# Editing a nanobody against FadA

Target, the adhesion protein FadA from an unclassified Fusobacterium: MKKVLVVLFATLLVSQVYASQDITAEFQDLDAQYQQLVNEENARFEEEKVNCQLAEQKIVQLNEAIATVKEKIANASIERENRYFKDDFDALTKKYKEYLGKLEQSLAVNEGIVSDFQKISAVRGNQN

Starting nanobody (VHH), numbered sequentially along the chain: QVQLQESGGGLVQAGGSLRLSCKASGITLSKYQMTWYRQAPGKERELVALIQPDGSAQTVDSVKGRFTISRDNVQNTVYLEMNNLKPEDTAVYYCNARILGKRDDYWGQGTQVTVSS

The predicted pose of the binder on its target:
């Protein structure tokens, strides 16, 4: 039954050519190439899904760290002139500000990873 | 030429441990995302663990807490430490390398892990 339908379809498409083993073998080879490409695409999508999940976890941790560092900087600034070790506190605050810059850069990178994956995921019709 | 070579597989009893290695040549591993996949007979290849160039890593839920991926940039090698192995972990394990945003990747030939009950 299925063999008859496939042969009839192939015969209708190539009326000038026999339904030969060469034509059948060519279809089977193309089908194998198509399936291989689908498998590779799916494997790549799974990798990028994991990368997005990692980025989402990093964003949560980065936002918590950023809020904490901003609080430390603000607290160090409030009574600067009333401190015995104000030069030491100023030096530490500079280090916090440098660290904050690194955190904000990492946040932007990870937000980009999530955004890029959301675009790809939307194209696949929500098969995440 | 680029080559990834897995090693450290074998037969182990349930509850045992193995450490898989994937040694790279022809590429600088620290620039690559490295992934361990596994494939059991009759199943599709599935992701097991991934480590990014910055050292961030993740394992899939089925092996979380039991498997750890790590990297040694001096030896140009990525590892999969597998603890508390179960018969369900029986598969051929493959190492994969990819630069983020590139299509091309590199695969090892795989190493067999067999966990007996």
């Amino acid at each position: 039954m299925k063999k008859v339908l496939v042969v009839l379809f192939a015969t209708l498409l190539v009326s000038q050519v026999y339904a030969s083993q060469d034509i059948t073998a060519e279809f089977q080879d193309l089908d194998a190439q198509y399936q291989q490409l689908v498998n590779e695409e799916n494997a790549r999508f799974e990798e990028e899904k994991v990368n997005c999940q990692l980025a989402e976890q990093k964003i949560v941790q980065l936002n918590e760290a950023i809020a904490t560092v901003k609080e430390k900087i603000a607290n160090a600034s409030i009574e600067r002139e009333n401190r015995y070790f104000k030069d030491d506190f100023d030096a530490l605050t500079k280090k916090y500000k440098e660290y904050l810059g690194k955190l904000e850069q990492s946040l932007a990178v990870n937000e980009g990873i999530v955004s890029d994956f959301q675009k790809i995921s939307a194209v696949r019709g929500n098969q995440n | 030429q680029v080559q990834l070579q897995e090693s450290g597989g074998g037969l182990v009893q349930a509850g045992g441990s193995l450490r898989l290695s994937c040694k790279a040549s022809g590429i600088t591993l620290s620039k690559y995302q490295m992934t361990w996949y596994r494939q059991a007979p009759g199943k599709e290849r599935e992701l097991v663990a991934l480590i990014q160039p910055d050292g961030s890593a993740q394992t899939v839920d089925s092996v979380k807490g039991r498997f750890t991926i790590s990297r040694d940039n001096v030896q140009n090698t990525v590892y999969l430490e597998m603890n508390n192995l179960k018969p369900e972990d029986t598969a051929v394990y493959y190492c994969n390398a990819r630069i983020l945003g590139k299509r091309d990747d590199y695969w090892g030939q795989g190493t067999q892990v067999t966990v007996s009950s």

All structures and outcomes here are computed predictions, not laboratory measurements.

## D54T + N96W

Problem: Could D54T + N96W weaken the interaction with the target?

Solution: Yes, it is predicted to weaken it. In the starting design, our incumbent, CDR2 residue D54 forms a salt bridge with target K58, while N96 in CDR3 has no stable contact. The mutant cannot be placed confidently on FadA. Neutral threonine cannot keep the salt bridge, though the bulky tryptophan may also interfere.

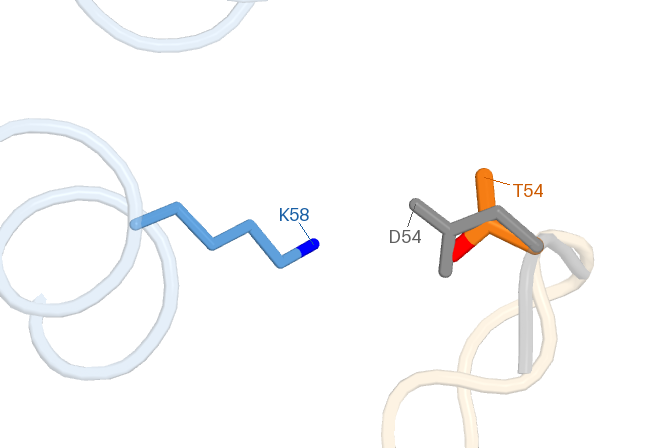
D54T near target K58, overlaid on the incumbent's pose, with the old side chain gray, the new one orange and target residues blue. Only one of the repeated predictions is pictured each time, with dashes for its possible hydrogen bonds; some don't hold up in repeat predictions, and the text doesn't count them.

## Q52Y

Problem: Is the Q52Y mutant predicted to bind more strongly?

Solution: No, it appears to bind more weakly. Binder Q52, in CDR2, hydrogen-bonds to target N51 and K58 and rests against target L54. With tyrosine as the only change, no reliable pose emerges. The site probably suits glutamine's flexible amide, which both donates and accepts hydrogen bonds, better than a rigid ring.

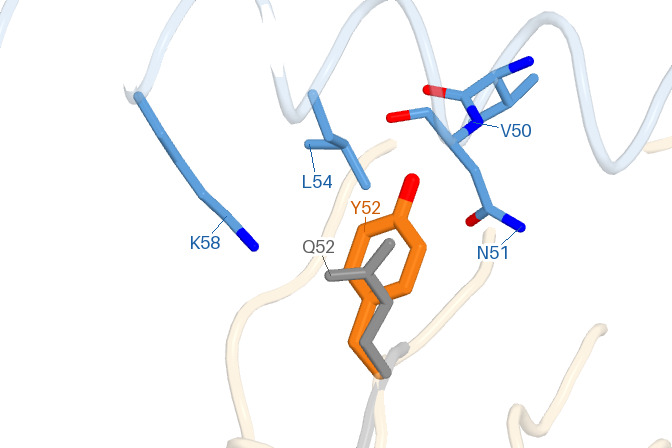
Q52Y overlaid on the incumbent's pose, with target V50, N51, L54 and K58.

## L50N + R98E

Problem: Would swapping the incumbent for L50N + R98E improve our hit?

Solution: No, the prediction is a setback. Binder L50 (CDR2) makes a hydrophobic contact with target V50. Binder R98 (CDR3) salt-bridges to target E47 and lies against target R44 despite their shared charge. The mutant's placement is uncertain, plausibly because asparagine is too polar for valine, because glutamate repels target E47, or both.

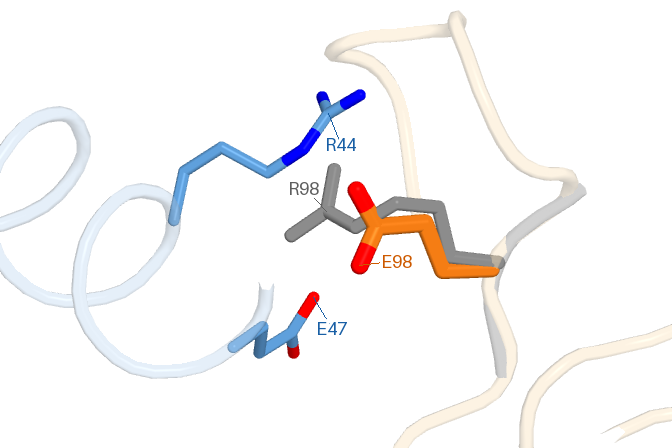
R98E overlaid on the incumbent's pose, with target R44 and E47.

## D54S + A57T

Problem: Quick check on D54S + A57T: gain, loss or wash?

Solution: A predicted loss. Both edits are in CDR2, where serine removes the charge that pairs with target K58 and threonine enlarges an alanine that only grazes target L54. No dependable pose results. The missing salt bridge is again a suspect, but it is not isolated.

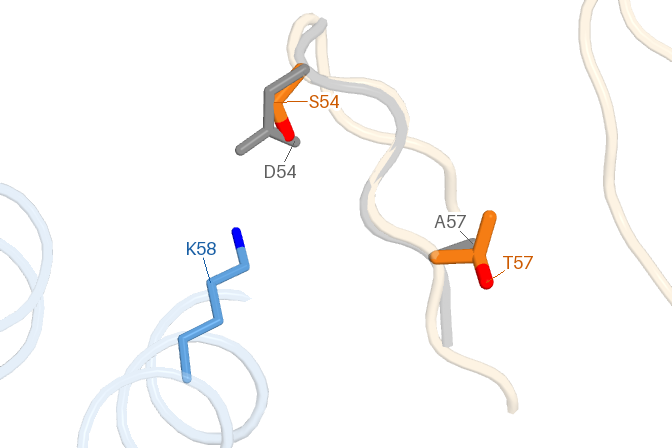
D54S + A57T overlaid on the incumbent's pose, with target K58.

## L50V + A57T

Problem: If the incumbent acquires L50V + A57T, which way would binding move?

Solution: Downward, the prediction says, and the pose is left unresolved. Valine keeps binder position 50 hydrophobic, but it is shorter than leucine and may not reach target V50. Alternatively, A57T, beside target L54 and shared with the previous mutant, could be responsible.

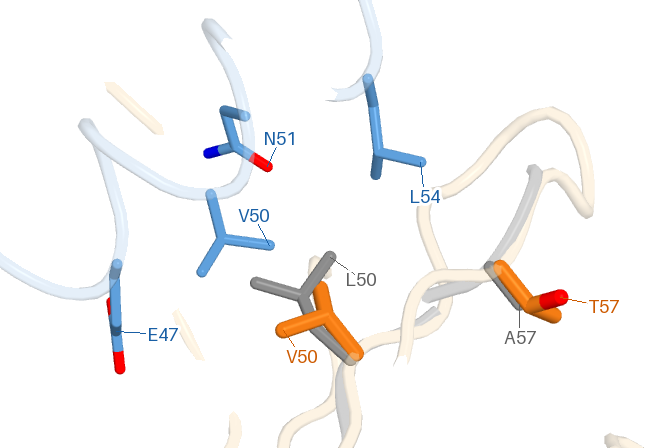
L50V + A57T overlaid on the incumbent's pose, with target E47, V50, N51 and L54.

## T35S + Q52E + R98Q

Problem: Does T35S + Q52E + R98Q compromise binding?

Solution: Yes, predicted binding is compromised, with no clear docking position. Binder T35 (CDR1) only brushes target E47, so the other edits seem likelier causes. Glutamate at binder position 52 loses the amide's ability to donate a hydrogen bond, and glutamine at 98 cannot salt-bridge to target E47.

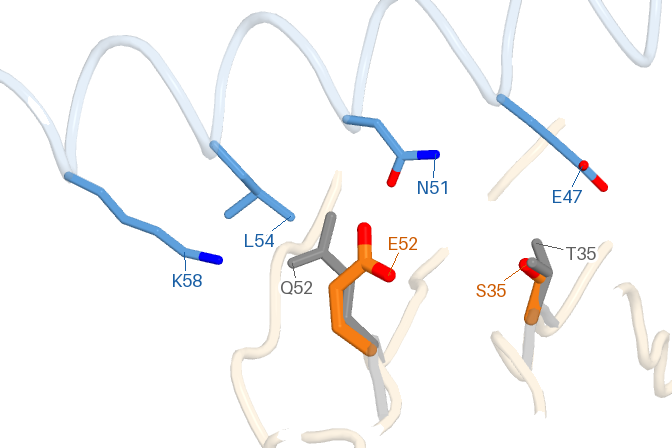
Q52E and T35S overlaid on the incumbent's pose, with target E47, N51, L54 and K58.

## D54I + R98N

Problem: Could D54I + R98N weaken the interaction?

Solution: Yes, it likely does in the model, which finds no convincing pose. The edits remove the charged partners of target K58 and E47. Those salt bridges may anchor CDR2 and CDR3 at separate points along the target helix, although this pair cannot show which matters more.

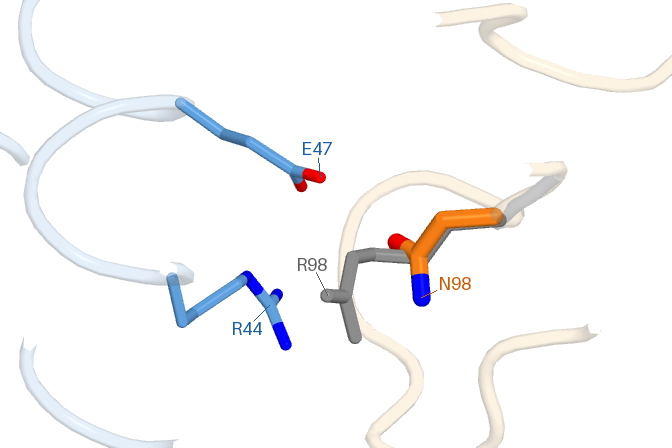
R98N overlaid on the incumbent's pose, with target R44 and E47.

## T35P + L50W

Problem: Is the T35P + L50W mutant predicted to bind more strongly?

Solution: No, it appears weaker, and its position on FadA is doubtful. Tryptophan may be too large where leucine meets target V50. Proline replaces a threonine in slight contact with target E47 and, lacking a backbone NH, could distort the nanobody's strand.

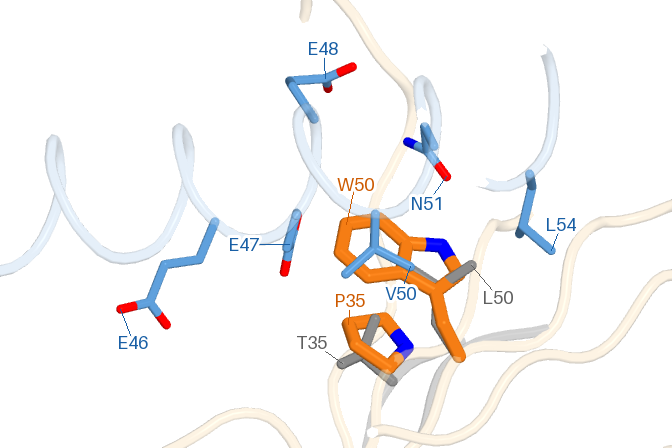
L50W and T35P overlaid on the incumbent's pose, with target E46, E47, E48, V50, N51 and L54.

## I99L

Problem: Would swapping the incumbent for I99L improve our hit?

Solution: Yes, it is a predicted improvement, and I99L joins the incumbent. Neither isoleucine nor leucine at this CDR3 position holds a contact with FadA, but the binder's framework residue L47 gains packing against target E46. The effect is presumably indirect, perhaps through loop shape, and the contacts do not reveal how.

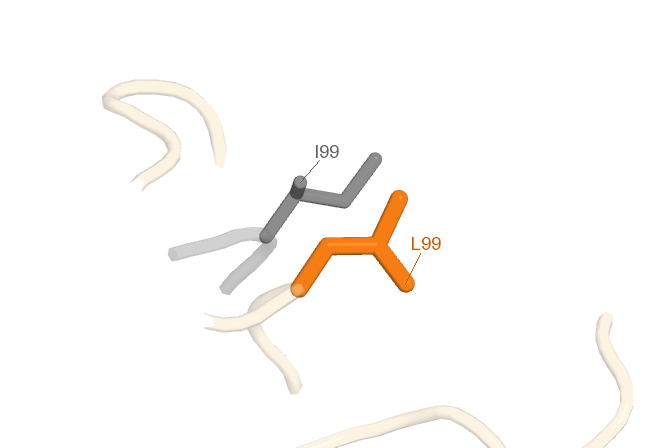
I99L, with no target residue near enough to be drawn.

## Q58E + R98E + G101Q

Problem: Quick check on Q58E + R98E + G101Q: gain, loss or wash?

Solution: A large predicted loss, with no trustworthy pose. In the incumbent, Q58 (CDR2) lies against target V50 and hydrogen-bonds to target Q53, while G101 (CDR3) skims target R44. The mutant puts a charge beside the valine, adds bulk at the glycine and again sets glutamate against target E47. Any of these could contribute.

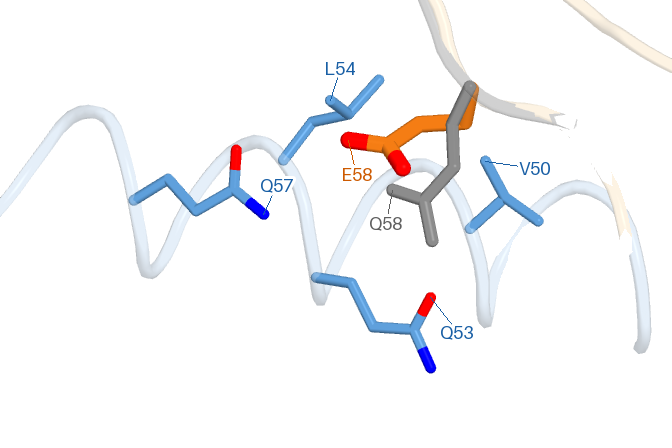
Q58E overlaid on the incumbent's pose, with target V50, Q53, L54 and Q57.

## Q52F + Q58Y

Problem: If the incumbent acquires Q52F + Q58Y, which way would binding move?

Solution: Sharply downward in the prediction, and the pose becomes unreliable. Phenylalanine cannot make binder Q52's hydrogen bonds to target N51 and K58, which fits the earlier tyrosine result. The ring at binder position 58 may also sit poorly against target V50 and Q53.

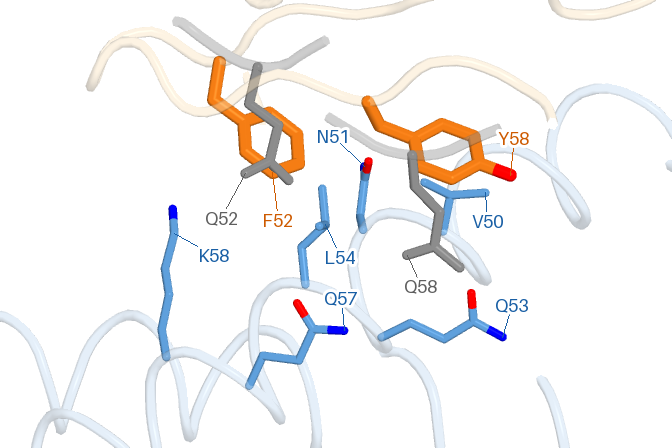
Q52F + Q58Y with target V50, N51, Q53, L54, Q57 and K58.

## Q33N + G101F

Problem: Does Q33N + G101F compromise binding?

Solution: No, predicted binding is about the same, and the incumbent stays. Shortening Q33 in CDR1 gives up hydrogen bonds to target E47 and N51, leaving only a light touch on N51. Meanwhile, binder F101 reaches target G112, I113 and D116, and binder L100 settles against target I113. The new packing may offset the lost hydrogen bonds.

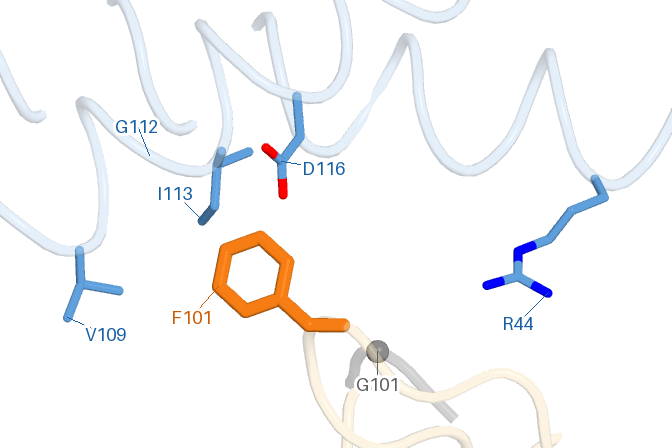
G101F with target R44, V109, G112, I113 and D116.

## R98K + L100R

Problem: Could R98K + L100R weaken the interaction?

Solution: Yes, it is predicted to weaken it greatly, leaving no credible pose. Lysine keeps the charge that pairs with target E47 but lacks arginine's flat guanidinium group, which may help it lie against target R44. Binder L100, also in CDR3, has no lasting contact in the incumbent, yet adding a charge there could be disruptive too.

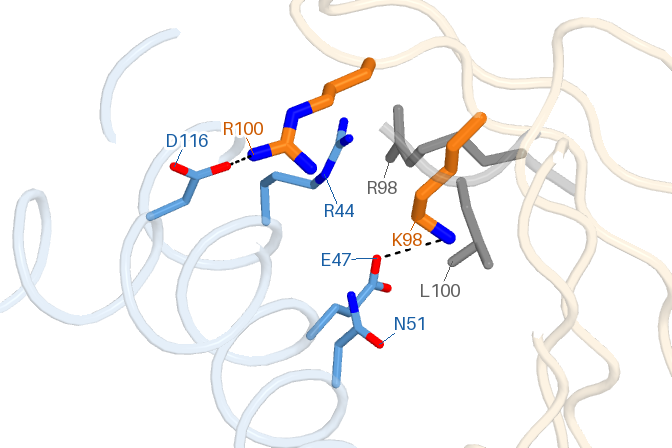
R98K + L100R with target R44, E47, N51 and D116.

## Q58L + K102G

Problem: Is the Q58L + K102G mutant predicted to bind more strongly?

Solution: Yes, it appears to, and both edits enter the incumbent. Binder L58 trades glutamine's hydrogen bond to target Q53 for packing across target V50, Q53 and L54, a largely hydrophobic patch that probably suits leucine. In CDR3, G102 keeps lysine's backbone hydrogen bond to target R44, which needs no side chain. In the framework, L47 gains contact with target V50, while E44 loses contact with target N39. Neither edit can be credited alone.

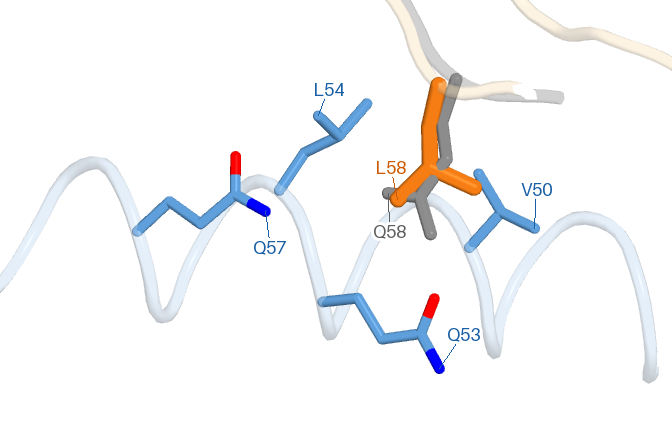
Q58L with target V50, Q53, L54 and Q57.

## M34T + S56A + D105P

Problem: Would swapping the incumbent for M34T + S56A + D105P improve our hit?

Solution: Yes, an improvement is predicted, and all three edits are kept. Binder position 34 (CDR1) has no consistent contact before or after. In CDR2, S56 rests on target L54, whereas A56 only grazes target L54 and K58. In CDR3, P105 brushes target E40, where aspartate held no contact. These small shifts do not explain the gain, though removing a negative charge near E40 or stiffening the loop might help.

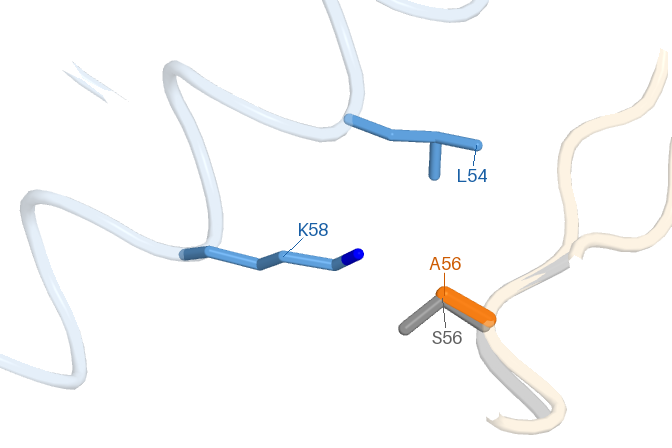
S56A with target L54 and K58.

## What FadA wants from a binder

The best design carries M34T + S56A + Q58L + I99L + K102G + D105P. It is predicted to bind far better than the start, with moderate confidence in its interface.

Final sequence: QVQLQESGGGLVQAGGSLRLSCKASGITLSKYQTTWYRQAPGKERELVALIQPDGAALTVDSVKGRFTISRDNVQNTVYLEMNNLKPEDTAVYYCNARLLGGRDPYWGQGTQVTVSS

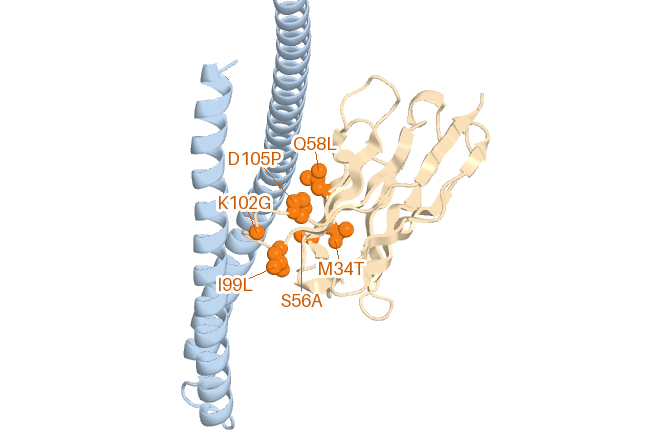
The final complex, with the target pale blue, the binder pale orange and side chains that differ from the start as orange spheres.

The predictions favor a binder that covers the helical target surface from A43 to K58 with a hydrophobic center and polar anchors. Leucines at binder positions 47, 50 and 58 gather around target V50. Binder R98 and D54 supply opposite charges for target E47 and K58, and the backbone at binder position 102 hydrogen-bonds to target R44.

The favored hydrogen-bonding side chains are binder Q33 (to target E47 and N51), Q52 (to target N51 and K58) and framework Y37 (to target E47 and the A43 backbone).

The predictions argue against an aromatic ring at binder position 52, neutralizing D54, replacing R98 even with lysine, and making L50 smaller, larger or polar. Of these, only Q52Y is tested alone, so the other warnings rest on combined edits. The favored route keeps these anchors and varies the residues around them.